Interviewer: The binder covers a patch of two short helices, strand segments and loops on the enamine deaminase RidA from Chloroflexota.

The target is: MTINPGWKYYDNLTYAPAVRKGNMLFISGQDAAIADPTTGKLTFSEDILEQTKVIYEKFKEILEAAGASFEDVVSTTDYVTTTKNYKATAEVRRQYFGESFPASTGVIVKSLLHKGALIEIDAVAILDR

The starting minibinder is: NELLEKLLGMEIKDMSEEQKDQLQDLLFAESRKEFKKQGFSNEDGVAFNQAFSKENSVDDFKSGKELREYFLKKMEEVLEKKRRER

What does that surface offer?

Designer: The target presents Tyr9, Leu13 and Leu42 for packing, along with positive charges at Lys8, Lys41 and Lys115. The binder meets it mainly through its second and third helices. All structures and binding effects here are computed, not measured, and may be mistaken.

Interviewer: The first step is N49K/S53A, in the third helix. Asn49 hydrogen-bonds to the backbone of target Thr39, and Ser53 rests on target Leu42. What happens?

Designer: Predicted affinity falls sharply, and no reliable complex emerges. Losing the backbone bond could be responsible, but either swap may contribute.

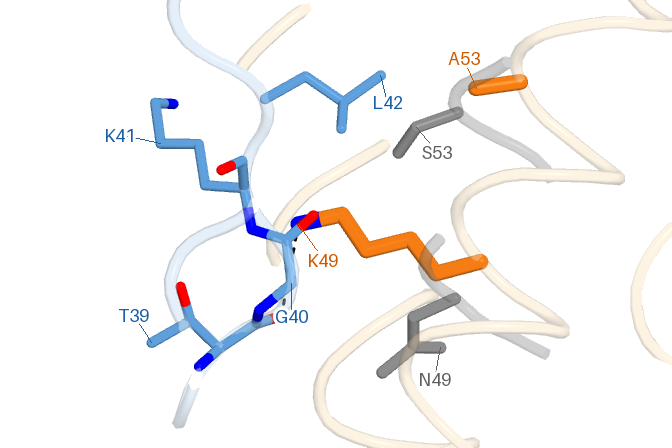
N49K/S53A near target Thr39, Gly40, Lys41 and Leu42, with old side chains gray, new ones orange and target residues blue. In every panel, a dashed line is a polar contact in that particular model; the text goes by what most predictions agree on, which may be fewer bonds.

Interviewer: What about D25W, in the second helix? Asp25 forms a salt bridge with target Lys41.

Designer: That is a large predicted loss, with the binder's placement left uncertain. Tryptophan adds bulk and removes the charge that pairs with the lysine, and both probably hurt.

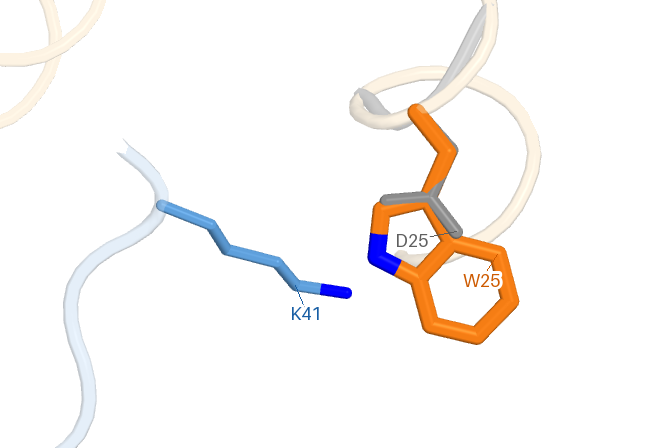
D25W overlaid on the earlier complex beside target Lys41.

Interviewer: Next is D44Y/A51F. Asp44 pairs with target Lys8, while Ala51 sits against target Tyr9, Asn12 and Leu13.

Designer: The pair is computed to be strongly unfavorable, and yields no dependable arrangement. A salt bridge partner is gone and a ring may crowd the alanine's space, though I can't separate the effects.

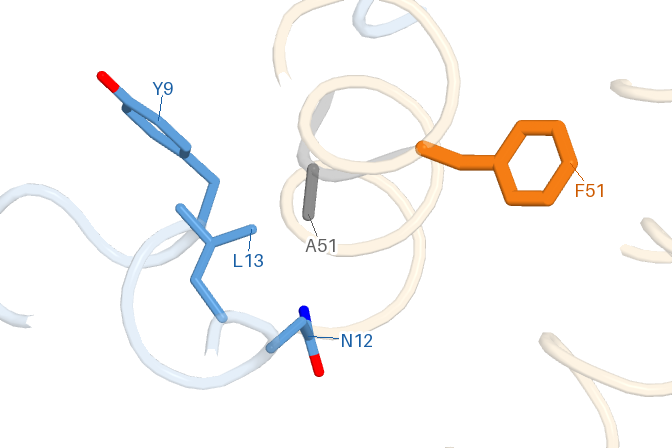
A51F superimposed on the earlier complex, with target Tyr9, Asn12 and Leu13.

Interviewer: And Q50V/S57E? Gln50 lies against target Tyr9, Ala35 and Gly40. Ser57, in a loop, has no consistent partner.

Designer: Predicted affinity rises, making this the best design so far. Val50 keeps Tyr9 and Gly40, while Glu57 leans on target His114 and hydrogen-bonds to it and to the backbone of target Lys115. Binder Lys54 trades target Leu13 and Tyr15 for a salt bridge with target Asp31, and binder Glu55 loses its hydrogen bond to Tyr15. The new loop bonds plausibly help, but neither swap can claim the credit alone.

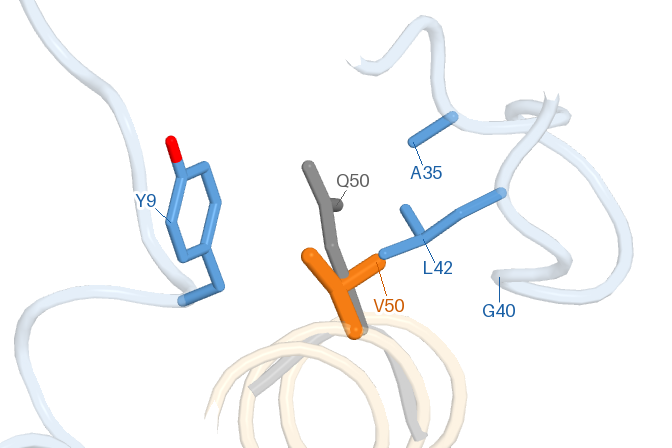
Q50V among target Tyr9, Ala35, Gly40 and Leu42.

Interviewer: With both carried forward, what does E43L do? Glu43, in the third helix, touches target Lys8.

Designer: It brings a large predicted loss and no trustworthy binding arrangement. A negative charge near that lysine may matter, even without a salt bridge.

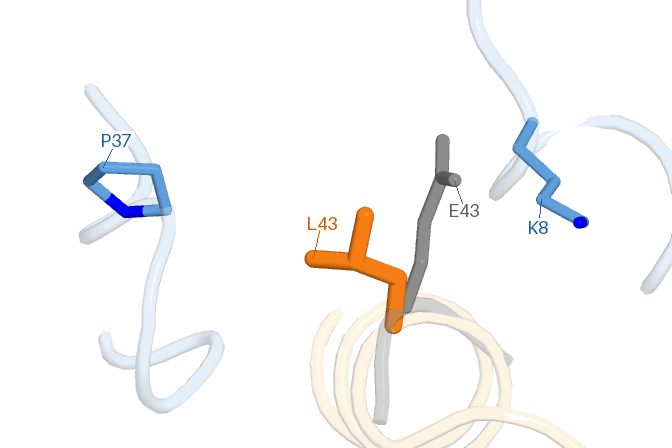
E43L laid onto the earlier complex near target Lys8 and Pro37.

Interviewer: Then comes D44Q/S53T, replacing the aspartate paired with target Lys8 and the serine against target Leu42.

Designer: Predicted affinity falls. Gln44 finds no lasting partner, while Thr53 touches both Leu42 and target His114. Binder Lys20 also comes close to target Lys115, a like charge. The missing salt bridge or that repulsion might outweigh the added packing, but the swaps aren't separated.

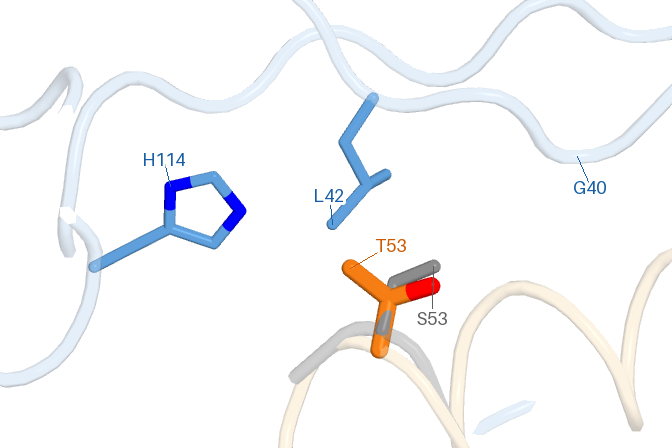
S53T beside target Gly40, Leu42 and His114.

Interviewer: How does D59F fare? Asp59 is a loop residue that makes a salt bridge to target Lys115.

Designer: It is computed to be highly unfavorable, and the binder has no well-defined position. Phenylalanine can't form that bridge, which likely helps secure this end of the interface.

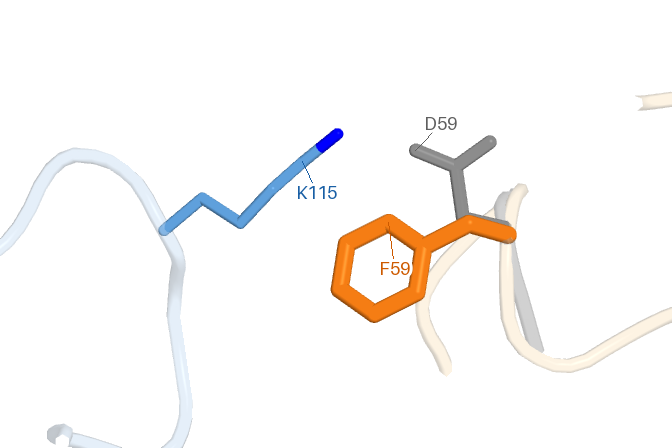
D59F overlaid on the earlier complex next to target Lys115.

Interviewer: Consider V50F/K54F. Val50 contacts target Tyr9 and Gly40. Lys54 touches target Tyr9 and Leu42 and pairs with target Asp31, though it also lies near target Lys58.

Designer: Predicted affinity falls steeply, with no credible complex to inspect. Two rings one helical turn apart may be more than this space can hold, though one alone could be at fault.

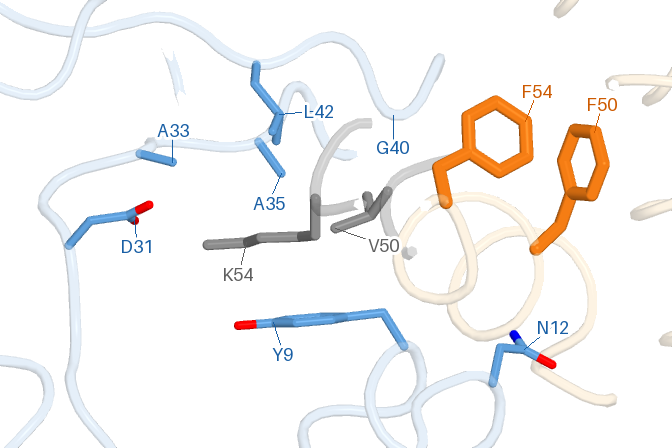
V50F/K54F superimposed on the earlier complex, with target Tyr9, Asn12, Asp31, Ala33, Ala35, Gly40 and Leu42.

Interviewer: What about A51V? Ala51 now nestles against target Asn12 and Leu13.

Designer: That step is a predicted loss. Val51 touches Leu13 and target Tyr9 but gives up Asn12. Binder Glu43 and Ala47 lose their packing against target Lys8, and binder Val46 leaves target Pro37. The branched side chain seems to nudge the helix out of its seat.

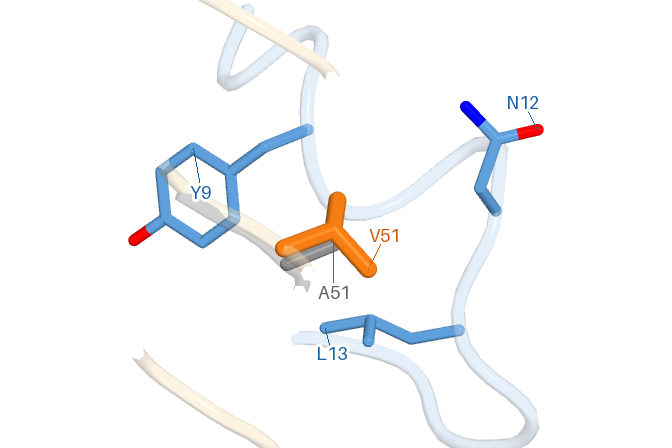
A51V against target Tyr9, Asn12 and Leu13.

Interviewer: Now F28W/V78Y. Phe28, in the second helix, lies over target Gly40 and Lys41. Val78, in the fourth, touches target Asn12.

Designer: Together they are computed to be very unfavorable. The binder docks differently, with Trp28 on target Lys87, Ala88 and Glu91, and Tyr78 lacking a regular partner. The larger residues may not fit the original arrangement, but I can't single one out.

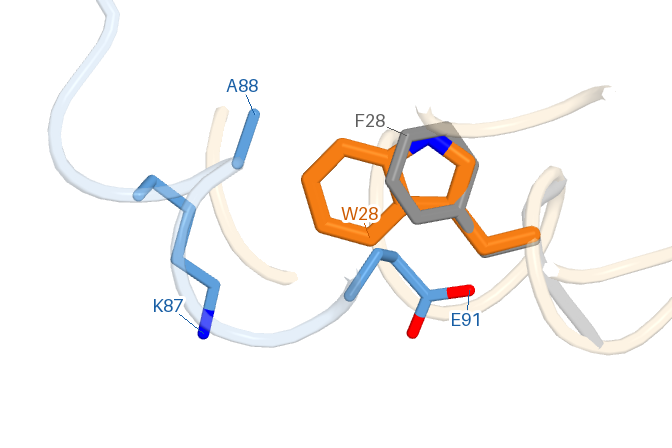
F28W with target Lys87, Ala88 and Glu91, the old binder overlaid on the new arrangement.

Interviewer: And F28M alone, replacing that same ring over target Gly40 and Lys41?

Designer: Predicted affinity falls a long way, and the docking becomes uncertain. Methionine is hydrophobic but flexible, so phenylalanine's particular flat shape probably matters over the glycine and the lysine's carbon chain.

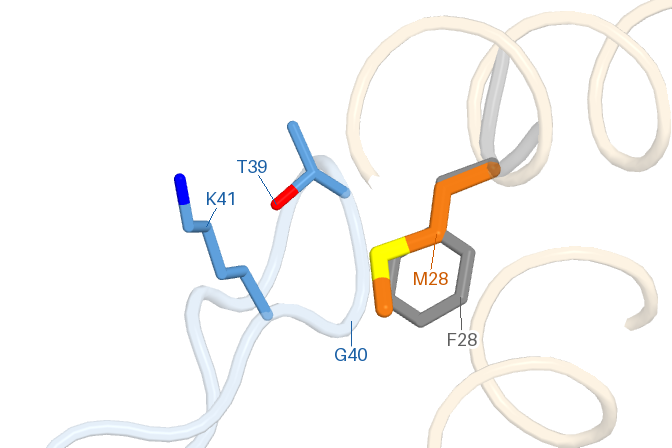
F28M laid onto the earlier complex near target Thr39, Gly40 and Lys41.

Interviewer: E43R returns to the glutamate touching target Lys8. What follows?

Designer: A large predicted loss, without a convincing bound structure. Arginine could repel the lysine, but neutral leucine also fares badly, so removing the negative charge is the likelier shared cause.

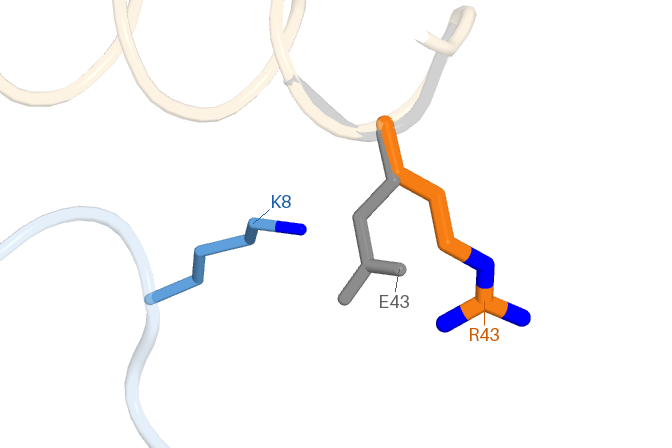
E43R overlaid on the earlier complex beside target Lys8.

Interviewer: How about A47E? Ala47, in the third helix, sits against target Lys8 and Tyr9.

Designer: Predicted affinity is about unchanged, so alanine stays. Glu47 keeps both contacts and hydrogen-bonds to the Tyr9 backbone, and binder Lys81 bonds to the backbone of target Asp11. However, binder Glu43 and Asp44 disengage from Lys8, and binder Val46 from target Pro37. The changes appear to cancel.

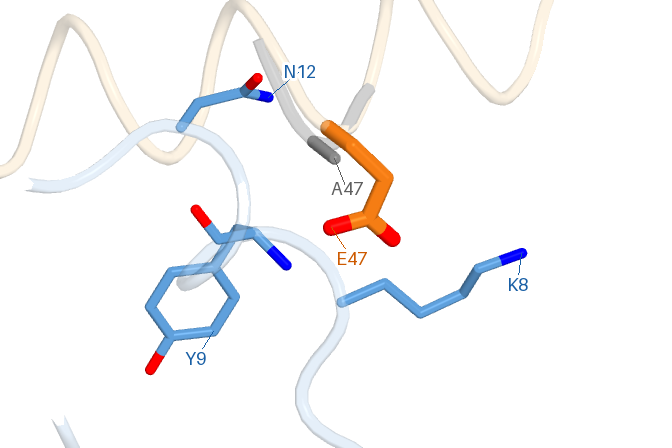
A47E with target Lys8, Tyr9 and Asn12.

Interviewer: Next is R32L, in the second helix. Arg32 hydrogen-bonds to the backbone of target Thr38 and leans on target Thr39.

Designer: This is computed to be favorable and becomes the best design so far. Leu32 only grazes the two threonines, and binder Glu43 no longer touches target Lys8, so the contacts don't explain the gain. Shedding a positive charge might suit this lysine-rich surface, but that is conjecture.

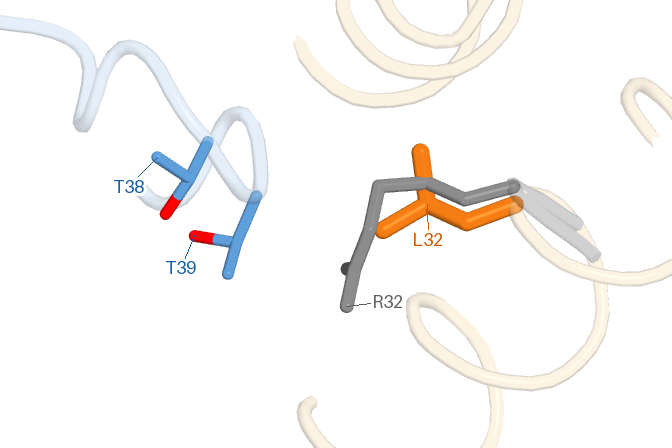
R32L near target Thr38 and Thr39.

Interviewer: With Leu32 in place, what does E57K do? Glu57 bonds to target His114 and the backbone of target Lys115.

Designer: Predicted affinity falls. Lys57 merely rests on target Leu113, and both hydrogen bonds disappear. This suggests that the loop suits a hydrogen-bond acceptor, and a positive charge near Lys115 may be unwelcome too.

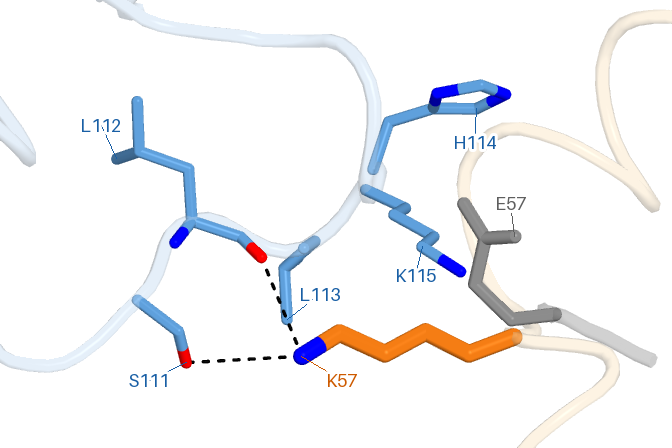
E57K alongside target Ser111, Leu112, Leu113, His114 and Lys115.

Interviewer: And A51R, at the alanine facing target Asn12 and Leu13?

Designer: It gives a large predicted loss. Arg51 keeps both contacts and adds a hydrogen bond to the backbone of target Asp11. Yet binder Val50 separates from target Leu42, and binder Val78 from Asn12. As with valine, extra bulk here probably disturbs the surrounding fit.

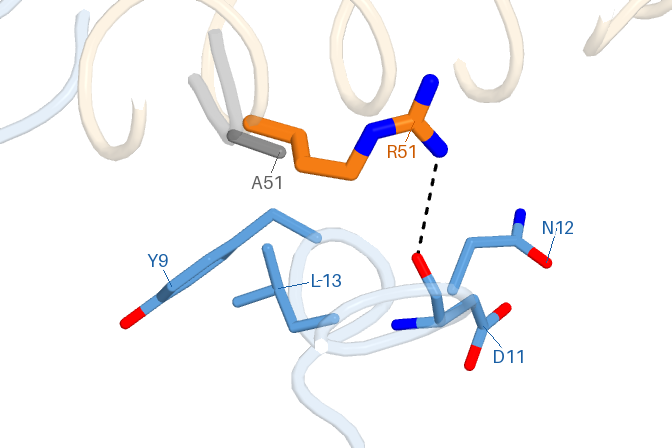
A51R among target Tyr9, Asp11, Asn12 and Leu13.

Interviewer: What about K54M? Lys54 touches target Tyr9 and Leu42, pairs with target Asp31, lies near target Lys58, and bonds through its backbone to target His114.

Designer: There is essentially no predicted change, and lysine is retained. Met54 preserves the packing on Tyr9 and Leu42, though binder Val50 loses Leu42. The polar bonds go, but so does the repulsion from Lys58, which may even things out.

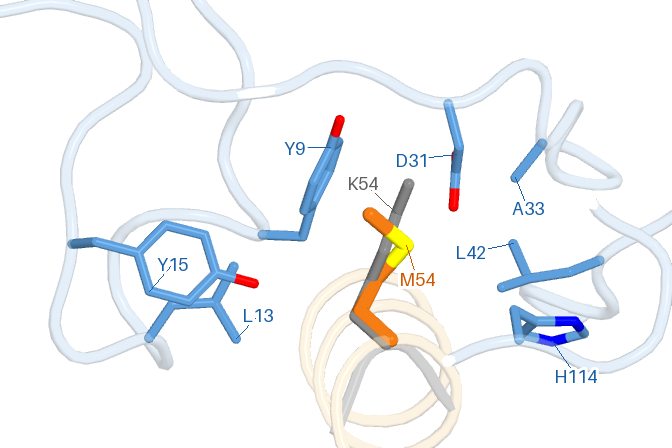
K54M surrounded by target Tyr9, Leu13, Tyr15, Asp31, Ala33, Leu42 and His114.

Interviewer: Which design is best overall?

Designer: The one carrying R32L/Q50V/S57E. It shows a large predicted gain over the start, and its interface is modelled with confidence.

Its sequence is: NELLEKLLGMEIKDMSEEQKDQLQDLLFAESLKEFKKQGFSNEDGVAFNVAFSKENEVDDFKSGKELREYFLKKMEEVLEKKRRER

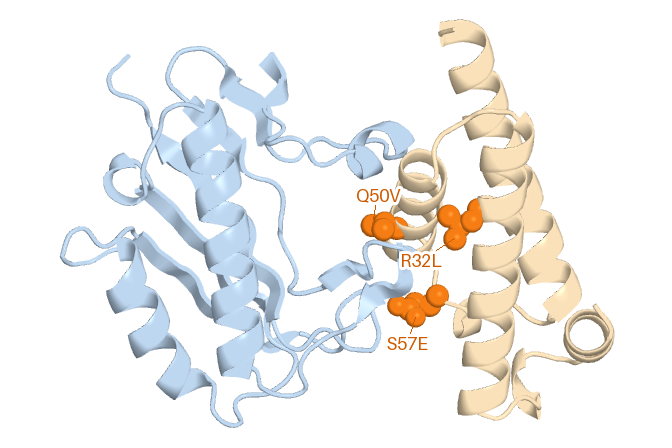
The whole final complex, with the target pale blue, the binder pale orange and side chains that differ from the start as orange spheres.

Interviewer: So what does this target want from a binder?

Designer: The predictions favor acidic side chains facing its lysines: Asp25, joined by Asp21, at Lys41, and Asp59, joined by Glu17, at Lys115. Near Lys8 they favor Glu43, although its direct contact is dispensable, and less certainly Asp44. Glu57 suits the target's His114 and Lys115 backbone.

For packing, they favor the binder's Phe28 over target Gly40 and Lys41, and a small Ala51 against target Asn12 and Leu13. Binder Val50 fits among target Tyr9, Gly40 and Leu42, though its separate benefit is unknown, as are those of binder Asn49 and Ser53. Binder position 32 prefers leucine to arginine, position 47 accepts alanine or glutamate, and position 54 takes a long, flexible lysine or methionine.

They argue against replacing the binder's acids with hydrophobic or positive residues, enlarging Ala51, or exchanging Phe28. An extra hydrogen bond is not expected to help when the surrounding fit suffers.